The target is a DUF2867 domain-containing protein from Pseudomonadota, and the binder is a nanobody.

Target sequence: MRVTVVDSPPETSLLNAYHEAKAYTDGYSLDLPFEVTLAEYVEAFYTTWLFKLERLVLATLVDKPSNDKQAAELAAGERIIFAAWTLEAREADQILMCDFLSKTRSWLMCDGNRMWFGSAIVPKAVHSNGKAYLGIGFHLLIPFHRLYSKALLRAAAQKLIRLNKAH
Starting nanobody sequence: QVQLVQSGGGLVQAGGSLRLSCAASVRGFFSYTMGWYRQAPGKQRELVADILGFGFARYADSGKGRFTISRDNAKNTVYLQMNRLKPEDTAVYYCHAKRYRRGGEEAWGQGTQVTVSS

In silico complex, binder last:
């Protein structure tokens, strides 16, 4: 499946607030051969085998455990805290999640058969030196972050395809 | 509809401090970018500072290092702490709220005069 790099978030996206604020943002999209709801996408994204590896790390190293029922509750709009994330904003077609350190954001949106996944990375304290705004280590990790983001979106698509075939 | 009610402001001597407050009547306050703008006589309204729901803040150069924006999401309130005030900071200060998505709800407060005497 082809993942498309999104240079700028769509104008209606929740991620656009961070893009306009000049935080680091990136985004990716993927088209499914069928329509998907936001709830279906969100639940699939957070329950892929790949994301479950991240959930295991969060549970063991930072004491932020989670389960698939909680992912379903987040997807249904019945939960605002999931694993290491807190819901920052929700619309009918998208969510924006803030991590427990308030350093990164995760953005999920869908429209018909198209899914988006994007991220924002916010700087340290407002009164920090501008040179350390994103941190030196950030630049070394960007290629890994981009590869991982594409992998997460592909894994969600693969799961949704499997689920759609079971129907 | 978003309603913004400002408080604080007034007359202060140079070197002094003021704290502006702005209470918002909204659901989902943390999904709004909150900000402070100011307008001096004969000048365009300009951004002073803004802050996103979980604390990412930006500052204009004119107040950087002297002004601090903060928000209390439990009270639906945003603050601007202004320290070491200068006569050049004299202006009407406006609270601003904008929902994250483009085309979302946007509102302005009534304005608060800040006057810094030498």
């Amino acid at each position: 499946m082809r993942v498309t790099v999104v240079d700028s978030p769509p104008e209606t996206s929740l991620l656009n607030a961070y893009h306009e604020a000049k935080a680091y943002t990136d985004g990716y999209s993927l088209d499914l051969p069928f329509e998907v709801t936001l709830a279906e996408y969100v639940e699939a994204f957070y329950t892929t085998w790949l994301f479950k590896l991240e959930r295991l790390v969060l549970a063991t190293l930072v004491d932020k455990p989670s389960n698939d029922k909680q992912a379903a509750e987040l997807a249904a709009g019945e939960r605002i805290i999931f694993a290491a994330w807190t819901l920052e904003a929700r619309e009918a077609d998208q969510i924006l999640m803030c991590d427990f350190l308030s350093k990164t954001r995760s953005w999920l949106m869908c429209d018909g058969n198209r899914m988006w996944f994007g991220s924002a990375i916010v700087p340290k304290a407002v009164h920090s030196n501008g040179k350390a705004y994103l941190g030196i280590g950030f630049h070394l990790l960007i290629p890994f972050h981009r590869l991982y983001s594409k992998a997460l979106l592909r894994a969600a698509a693969q799961k949704l395809i499997r689920l759609n075939k079971a129907h | 509809q978003v309603q913004l009610v400002q408080s604080g402001g007034g007359l202060v001597q140079a070197g002094g401090s003021l704290r502006l407050s702005c209470a918002a009547s909204v659901r989902g306050f943390f999904s709004y970018t909150m900000g402070w703008y100011r307008q001096a006589p004969g000048k365009q309204r300009e951004l002073v500072a803004d802050i996103l729901g979980f604390g990412f803040a930006r500052y204009a150069d004119s107040g950087k290092g002297r002004f601090t924006i903060s928000r209390d999401n439990a009270k639906n309130t945003v603050y601007l702490q202004m320290n070491r005030l200068k006569p050049e900071d004299t202006a009407v200060y406006y609270c601003h709220a904008k929902r994250y998505r483009r085309g979302g709800e946007e509102a302005w407060g009534q304005g608060t005069q800040v006057t810094v005497s030498s």

Everything said here about structure and binding is computed, and nothing has been measured. Residues are numbered sequentially along each chain, not by an antibody scheme.

The first round tests L52K. Leu52 sits in the binder's CDR2, where it rests against Ala17 and Tyr18 on a helix of the target. Introduce L52K and what you get is a predicted decline in binding, so the template stays as it was. The model finds no settled placement for Lys52. Probably a charged side chain is a poor replacement for a greasy one against an alanine and the ring of a tyrosine.

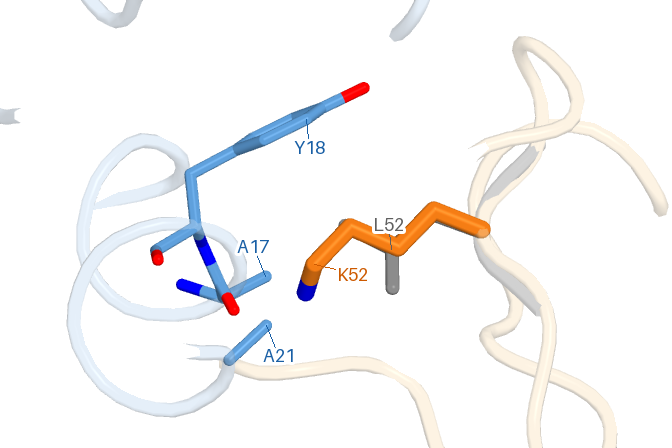
L52K laid onto the earlier design's pose, with the old side chain in gray, the new one in orange and target residues Ala17, Tyr18 and Ala21 in blue. Dashes in these pictures mark polar contacts in a single prediction; the text counts only contacts that most of the models share.

Next comes F54Q/A57T, two substitutions in CDR2. Phe54 lies against the target's Thr86, Glu88 and Cys98, and its backbone hydrogen-bonds to Ser102. Ala57 has no lasting contact with the target. By the model's reckoning, the F54Q/A57T variant is about as good a binder as the running best, and the template is kept. Gln54 still touches Glu88 and Cys98 and keeps the backbone hydrogen bond, though it gives up Thr86. Thr57 makes no steady contact either. Glutamine is long enough to cover part of the phenylalanine's ground, which may be why so little changes, but with two substitutions together neither can be judged alone.

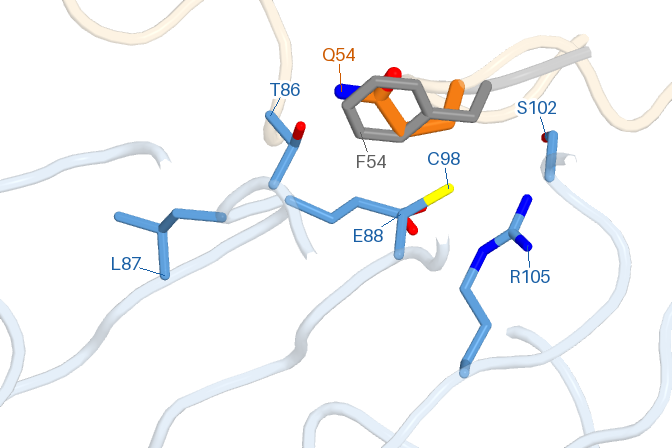
F54Q, with target residues Thr86, Leu87, Glu88, Cys98, Ser102 and Arg105.

R99N moves the test to CDR3. Arg99 forms a salt bridge with Glu91 on one of the target's strands. Set against the target, the R99N binder is predicted to be a severe regression from the running best, and it is dropped. Asn99 has no reliable position in the model. Asparagine is shorter and carries no charge, so it cannot replace the salt bridge; that loss is the likeliest reason for the drop.

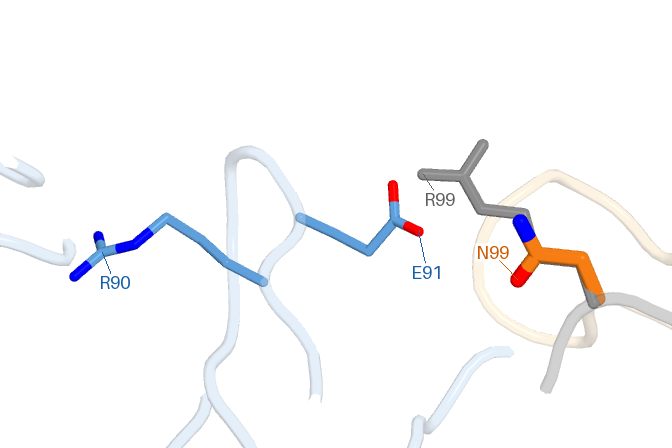
R99N laid onto the earlier design's pose, with target residues Arg90 and Glu91.

In the next round the substitution is G55D, in CDR2. Gly55 has no side chain to offer and makes no steady contact with the target. G55D in the binder: likely a better binder than the running best, by a clear margin, and it becomes the new template. Asp55 hydrogen-bonds to the target's Ser102 and forms a salt bridge with Arg105. Tyr100 of the binder also gains contact with Leu14, while a few other contacts go, including the Phe54 backbone hydrogen bond to Ser102. The simplest inference is that a negative charge is useful beside Arg105.

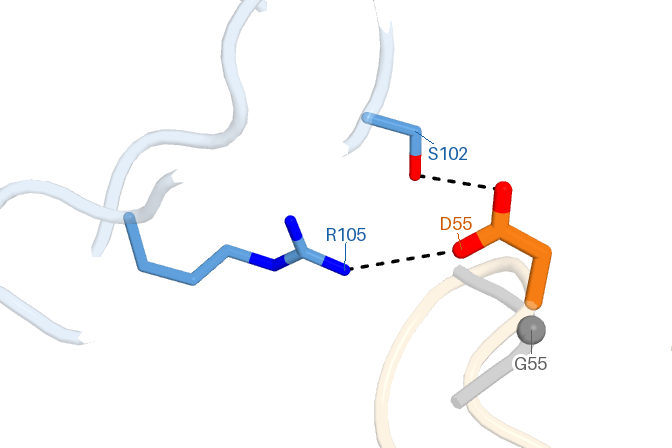
G55D, with target residues Ser102 and Arg105.

S31F returns to CDR1. In the current template the Ser31 side chain hydrogen-bonds to the backbone of the target's Arg90. Introduce S31F and what you get is a steep predicted decline in binding; the template does not change. The model cannot place Phe31 with any confidence. Phenylalanine is much larger than serine and has no polar group for that hydrogen bond, and either difference could be to blame.

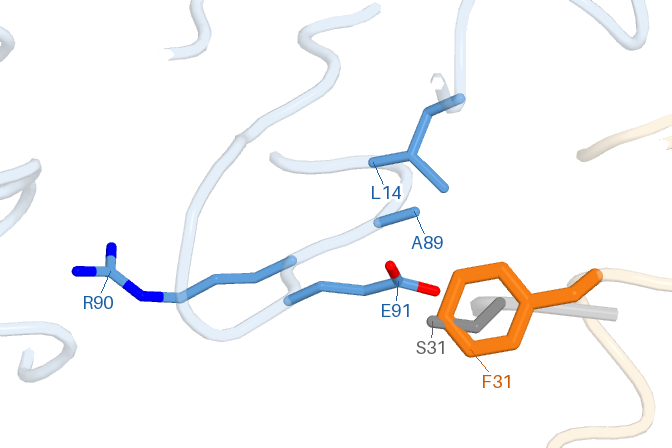
S31F, with target residues Leu14, Ala89, Arg90 and Glu91.

E106D is a conservative substitution near the end of CDR3, at a residue with no steady contact with the target. By the model's reckoning, the E106D variant is a stronger binder than the running best, and it is carried forward. Asp106 does not touch the target either. The changes appear elsewhere: Phe30 shifts its contact from Glu88 to Leu87 and gains a backbone-to-backbone hydrogen bond with Arg90, and the backbone of Gly53 hydrogen-bonds to Glu88. Aspartate keeps the charge on a shorter side chain, but the contacts do not show how that would bring these changes about.

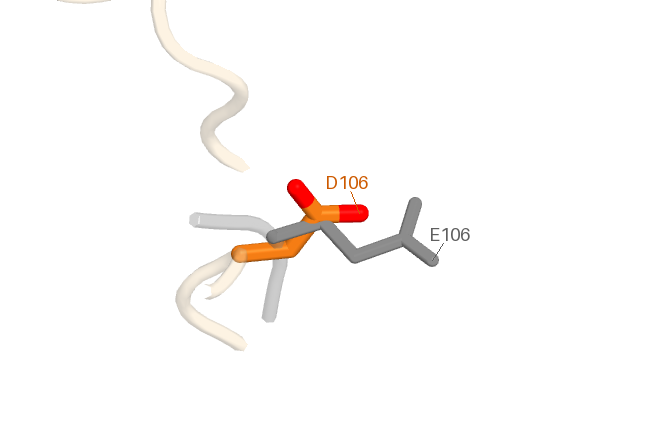
E106D, a position with no target residue close enough to be drawn.

R58Y goes back to CDR2, where Arg58 lies against Ala21 on the target's helix. Set against the target, the R58Y binder is predicted to be a regression from the running best, and the template stands. Tyr58 keeps no steady contact with the target. Arginine is long and flexible, whereas tyrosine is a rigid ring, and that may be why the new side chain does not take over the contact with Ala21.

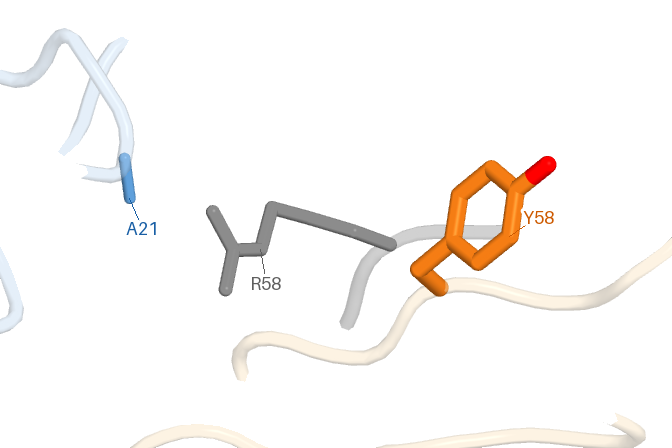
R58Y, with target residue Ala21.

The following round tries R102K in CDR3. Arg102 is well occupied in the template: it rests against the target's Glu11, shares a backbone-to-backbone hydrogen bond with it, and forms salt bridges with both Glu11 and Glu20. R102K in the binder: likely on par with the running best, so the template is unchanged. Lys102 keeps the backbone hydrogen bond and the contact with Glu11, but the model no longer shows steady salt bridges. Lysine does keep the positive charge near two acidic residues, which may be enough to hold binding level.

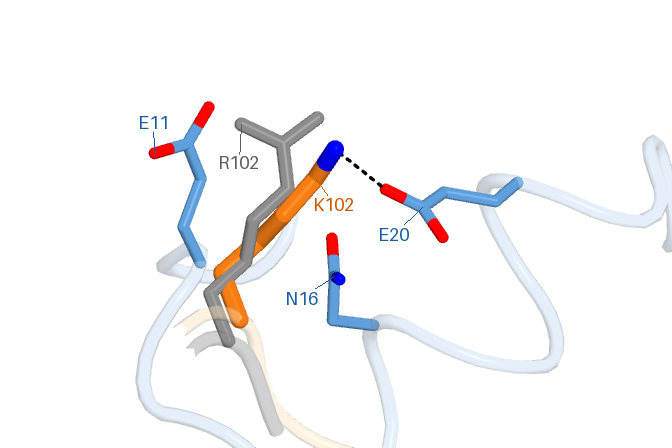
R102K, with target residues Glu11, Asn16 and Glu20.

F54M revisits the phenylalanine in CDR2 that lies against Thr86, Glu88 and Cys98. Introduce F54M and what you get is a predicted decline in binding, and the template is retained. Met54 holds no steady contact with the target. Phe30 also loses both its contact with Leu87 and its backbone hydrogen bond with Arg90, while Arg101 trades its salt bridge with Glu91 for one with Asp93. Methionine is apolar too, so greasiness alone does not seem to satisfy this site; the broad, flat ring of phenylalanine probably matters.

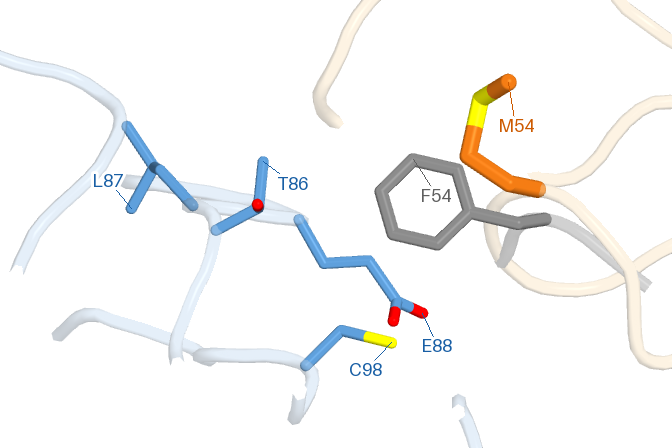
F54M, with target residues Thr86, Leu87, Glu88 and Cys98.

L52N puts a smaller, uncharged polar residue at position 52, where the template's leucine rests on Ala17 and Tyr18. By the model's reckoning, the L52N variant is a far weaker binder than the running best, and it is discarded. Asn52 gets no dependable placement. Since asparagine has no charge, the trouble at this position is probably polarity in general.

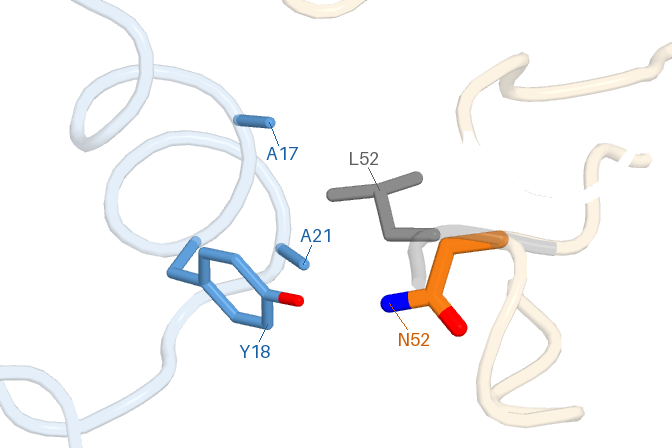
L52N, with target residues Ala17, Tyr18 and Ala21.

In F30L, one apolar side chain replaces another in CDR1. Phe30 touches the target's Leu87 and shares a backbone-to-backbone hydrogen bond with Arg90. Set against the target, the F30L binder is predicted to be a severe regression from the running best, and the template remains. Leu30 now sits against Glu88. The hydrogen bond from position 30 to Arg90 is gone, as are those of Ser31 to the Arg90 backbone and of the Gly53 backbone to Glu88. Leucine's side chain cannot form hydrogen bonds to make up for them, which may be part of the reason.

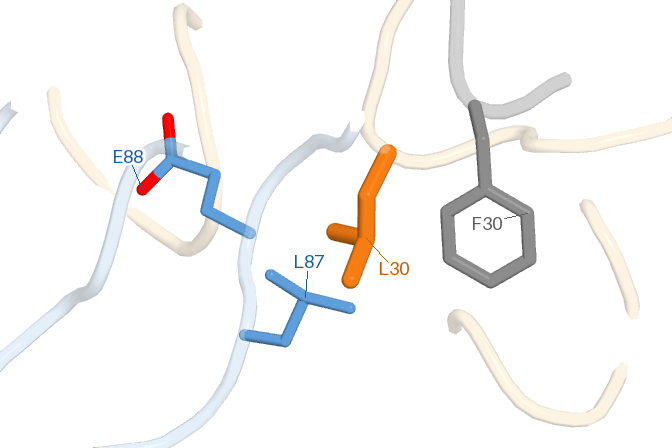
F30L, with the old binder laid onto the new pose and target residues Leu87 and Glu88.

L52R takes position 52 to arginine, again in place of the leucine on Ala17 and Tyr18. L52R in the binder: likely a much poorer binder than the running best, and the template holds. As with lysine and asparagine, the model finds no trustworthy position for the new side chain. All three fit the same inference, that this spot needs an apolar residue.

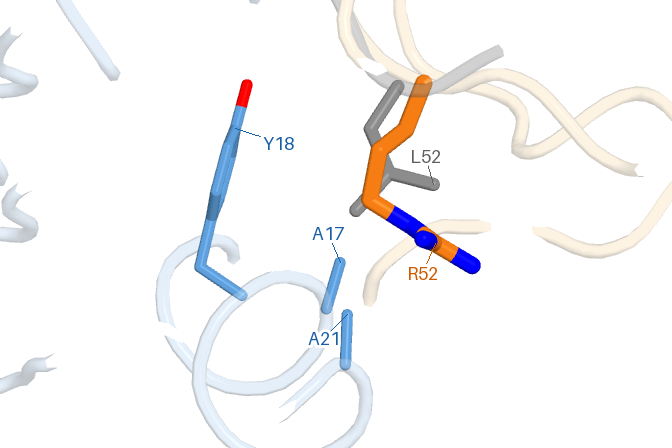
L52R, with target residues Ala17, Tyr18 and Ala21.

F30Q places a polar side chain where Phe30 touches Leu87 and its backbone pairs with Arg90. Introduce F30Q and what you get is essentially no predicted shift in binding, so the template carries on. The Gln30 side chain hydrogen-bonds to the backbone of Leu87 and Glu88 and rests against Glu88. Around it, Leu52 and Arg58 both gain contacts with Ala21, while Ser31 loses its hydrogen bond to Arg90 and Arg102 its salt bridge with Glu11. Glutamine's ability to hydrogen-bond may offset the loss of the aromatic ring.

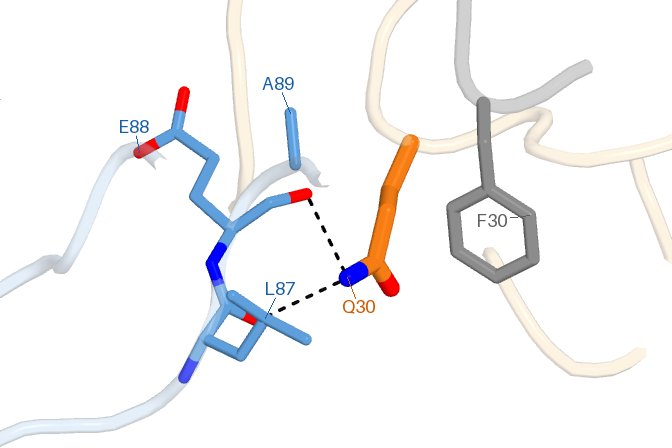
F30Q, with the old binder laid onto the new pose and target residues Leu87, Glu88 and Ala89.

Y32S/A57T pairs a CDR1 substitution with one in CDR2, at two residues that make no steady contact with the target. By the model's reckoning, the Y32S/A57T variant is about as good a binder as the running best, and it is not adopted. Neither new side chain reaches the target in a lasting way, yet the whole pose shifts. Tyr100 gains Asn16 and a hydrogen bond to Glu20, and Arg101 gains a backbone-to-backbone hydrogen bond with Thr12, while Phe30 and Ser31 lose their contacts with Leu87 and Arg90. These gains and losses may roughly cancel.

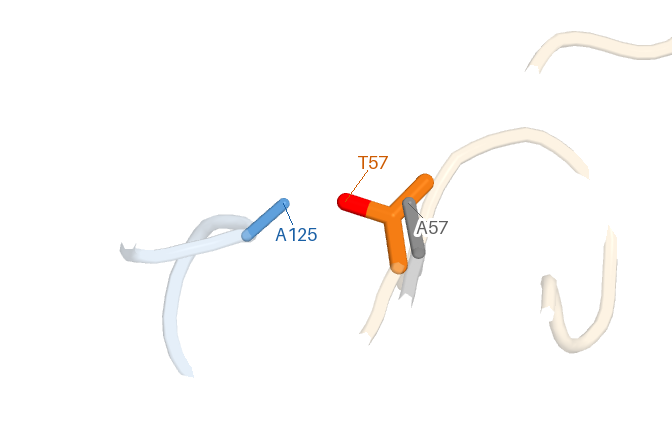
A57T from the Y32S/A57T variant, with target residue Ala125.

S31F/G104D combines phenylalanine at position 31, where Ser31 hydrogen-bonds to the Arg90 backbone, with aspartate in CDR3 at Gly104, which has no steady contact. Set against the target, the S31F/G104D binder is predicted to be a severe regression from the running best, and the template stays put. Neither new residue is placed with confidence. S31F alone already had a similarly large predicted cost, so it could account for the result, and G104D remains unjudged.

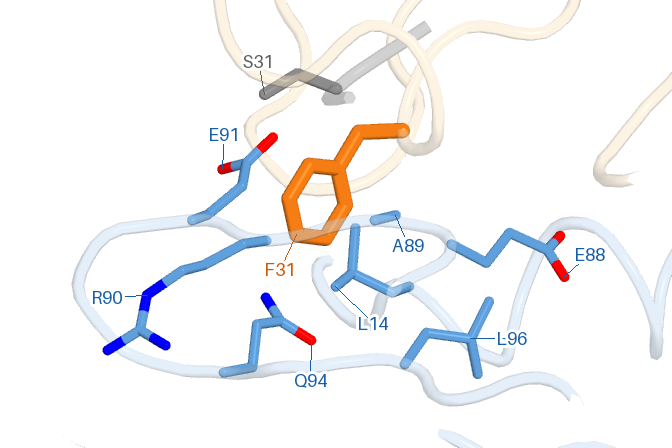
S31F from the S31F/G104D variant, laid onto the earlier design's pose, with target residues Leu14, Glu88, Ala89, Arg90, Glu91, Gln94 and Leu96.

S31F/R102K joins that same phenylalanine to the lysine at position 102, replacing both the Ser31 hydrogen bond and the Arg102 contacts with Glu11 and Glu20. S31F/R102K in the binder: likely a much poorer binder than the running best, and the template is kept. The model is unsure of both side chains. R102K alone was predicted to be nearly neutral, which points to the phenylalanine as the likelier source of the harm.

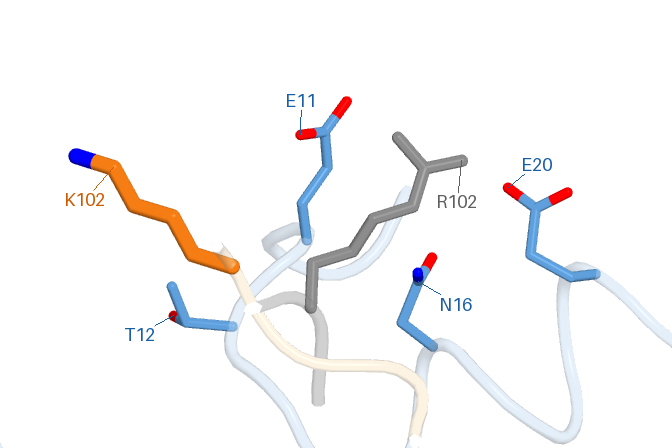
R102K from the S31F/R102K variant, with target residues Glu11, Thr12, Asn16 and Glu20.

F30S/D55G puts a small polar residue at position 30 and returns position 55 to glycine. Phe30 has its contact with Leu87 and its backbone pairing with Arg90 to lose; Asp55 has its hydrogen bond to Ser102 and its salt bridge with Arg105. Introduce F30S/D55G and what you get is a predicted improvement in binding, and this variant becomes the template. The Ser30 side chain hydrogen-bonds to the backbone of Glu88, while Gly55 makes no steady contact. The pose shifts: Ser31 now lies against Ala89, Leu52 adds Ala21, and the Phe54 backbone regains its hydrogen bond to Ser102. These contacts may outweigh the lost salt bridge, but the two substitutions were not separated, so neither can take the credit.

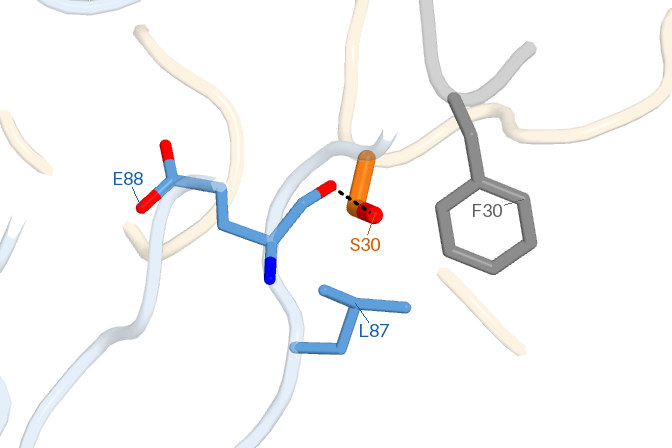
F30S from the F30S/D55G variant, with the old binder laid onto the new pose and target residues Leu87 and Glu88.

S31N/F54S changes both loops that meet the target's Glu88 strand. Ser31 lies against Ala89; Phe54 covers Thr86, Glu88 and Cys98, with its backbone hydrogen-bonded to Ser102. By the model's reckoning, the S31N/F54S variant is a far weaker binder than the running best, and it is set aside. Neither Asn31 nor Ser54 has a settled place. Serine is too small to replace the phenylalanine's broad apolar surface, which may explain much of the drop, but the share due to S31N is unknown.

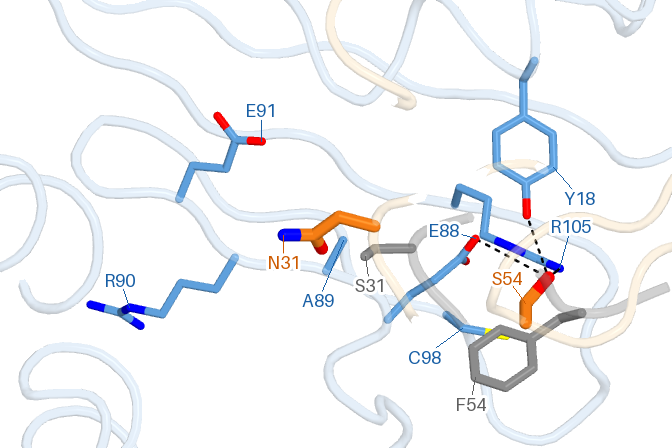
S31N/F54S, with target residues Tyr18, Glu88, Ala89, Arg90, Glu91, Cys98 and Arg105.

The best design of the run is therefore the F30S/D55G variant. With position 55 back to glycine, it differs from the starting nanobody only by F30S and E106D, and it is predicted to bind far better than that start.

Final nanobody sequence: QVQLVQSGGGLVQAGGSLRLSCAASVRGFSSYTMGWYRQAPGKQRELVADILGFGFARYADSGKGRFTISRDNAKNTVYLQMNRLKPEDTAVYYCHAKRYRRGGEDAWGQGTQVTVSS

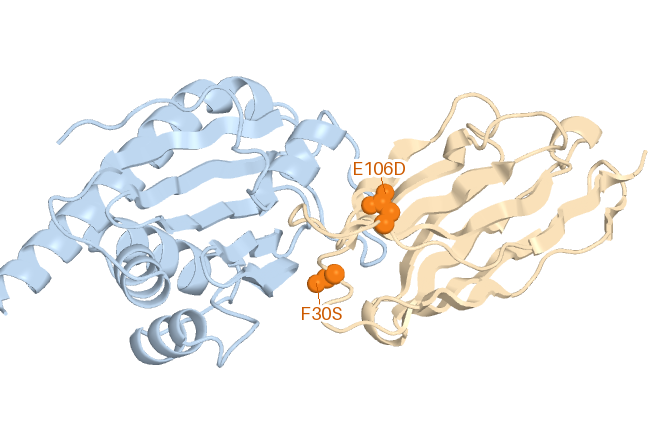
The whole final complex, with the target in pale blue, the binder in pale orange and the side chains that differ from the start as orange spheres.

What the predictions favor for this target is an apolar core in CDR2 flanked by positive charge in CDR3. Position 52 should stay apolar: leucine suits Ala17, Tyr18 and Ala21, while lysine, asparagine and arginine all fare badly. Position 54 is best kept as phenylalanine, over Thr86, Glu88 and Cys98. Methionine is worse and serine, tested alongside S31N, much worse; glutamine holds level, but only as tested with A57T. Phe56, against Tyr18, Ala21, Ala23, Val122 and Pro123, looks like part of the same core, though no round tests it.

The target's acidic residues call for basic partners in CDR3. Arg99, facing Glu91, should keep its charge, since asparagine costs a great deal. Position 102, near Glu11 and Glu20, accepts arginine or lysine. Positive charge is no cure-all, though, as position 52 shows. Arg58, beside Ala21, is preferred to tyrosine. Tyr100, which touches Ala17, Tyr18, Glu88 and Leu96 and hydrogen-bonds to Glu88, is worth keeping, though it too is untested.

In CDR1, position 30 favors a side chain that can hydrogen-bond to the target's backbone: glutamine holds level, serine is part of an improvement, and leucine is strongly disfavored. Position 31 should remain serine; phenylalanine fails every time, and asparagine appears only in a poor pair. Position 55 is unresolved, because aspartate helps in one setting and glycine returns as part of a better pair in another. Aspartate at position 106 is favored without any contact to explain it, a reminder that a residue can matter in these models without touching the target.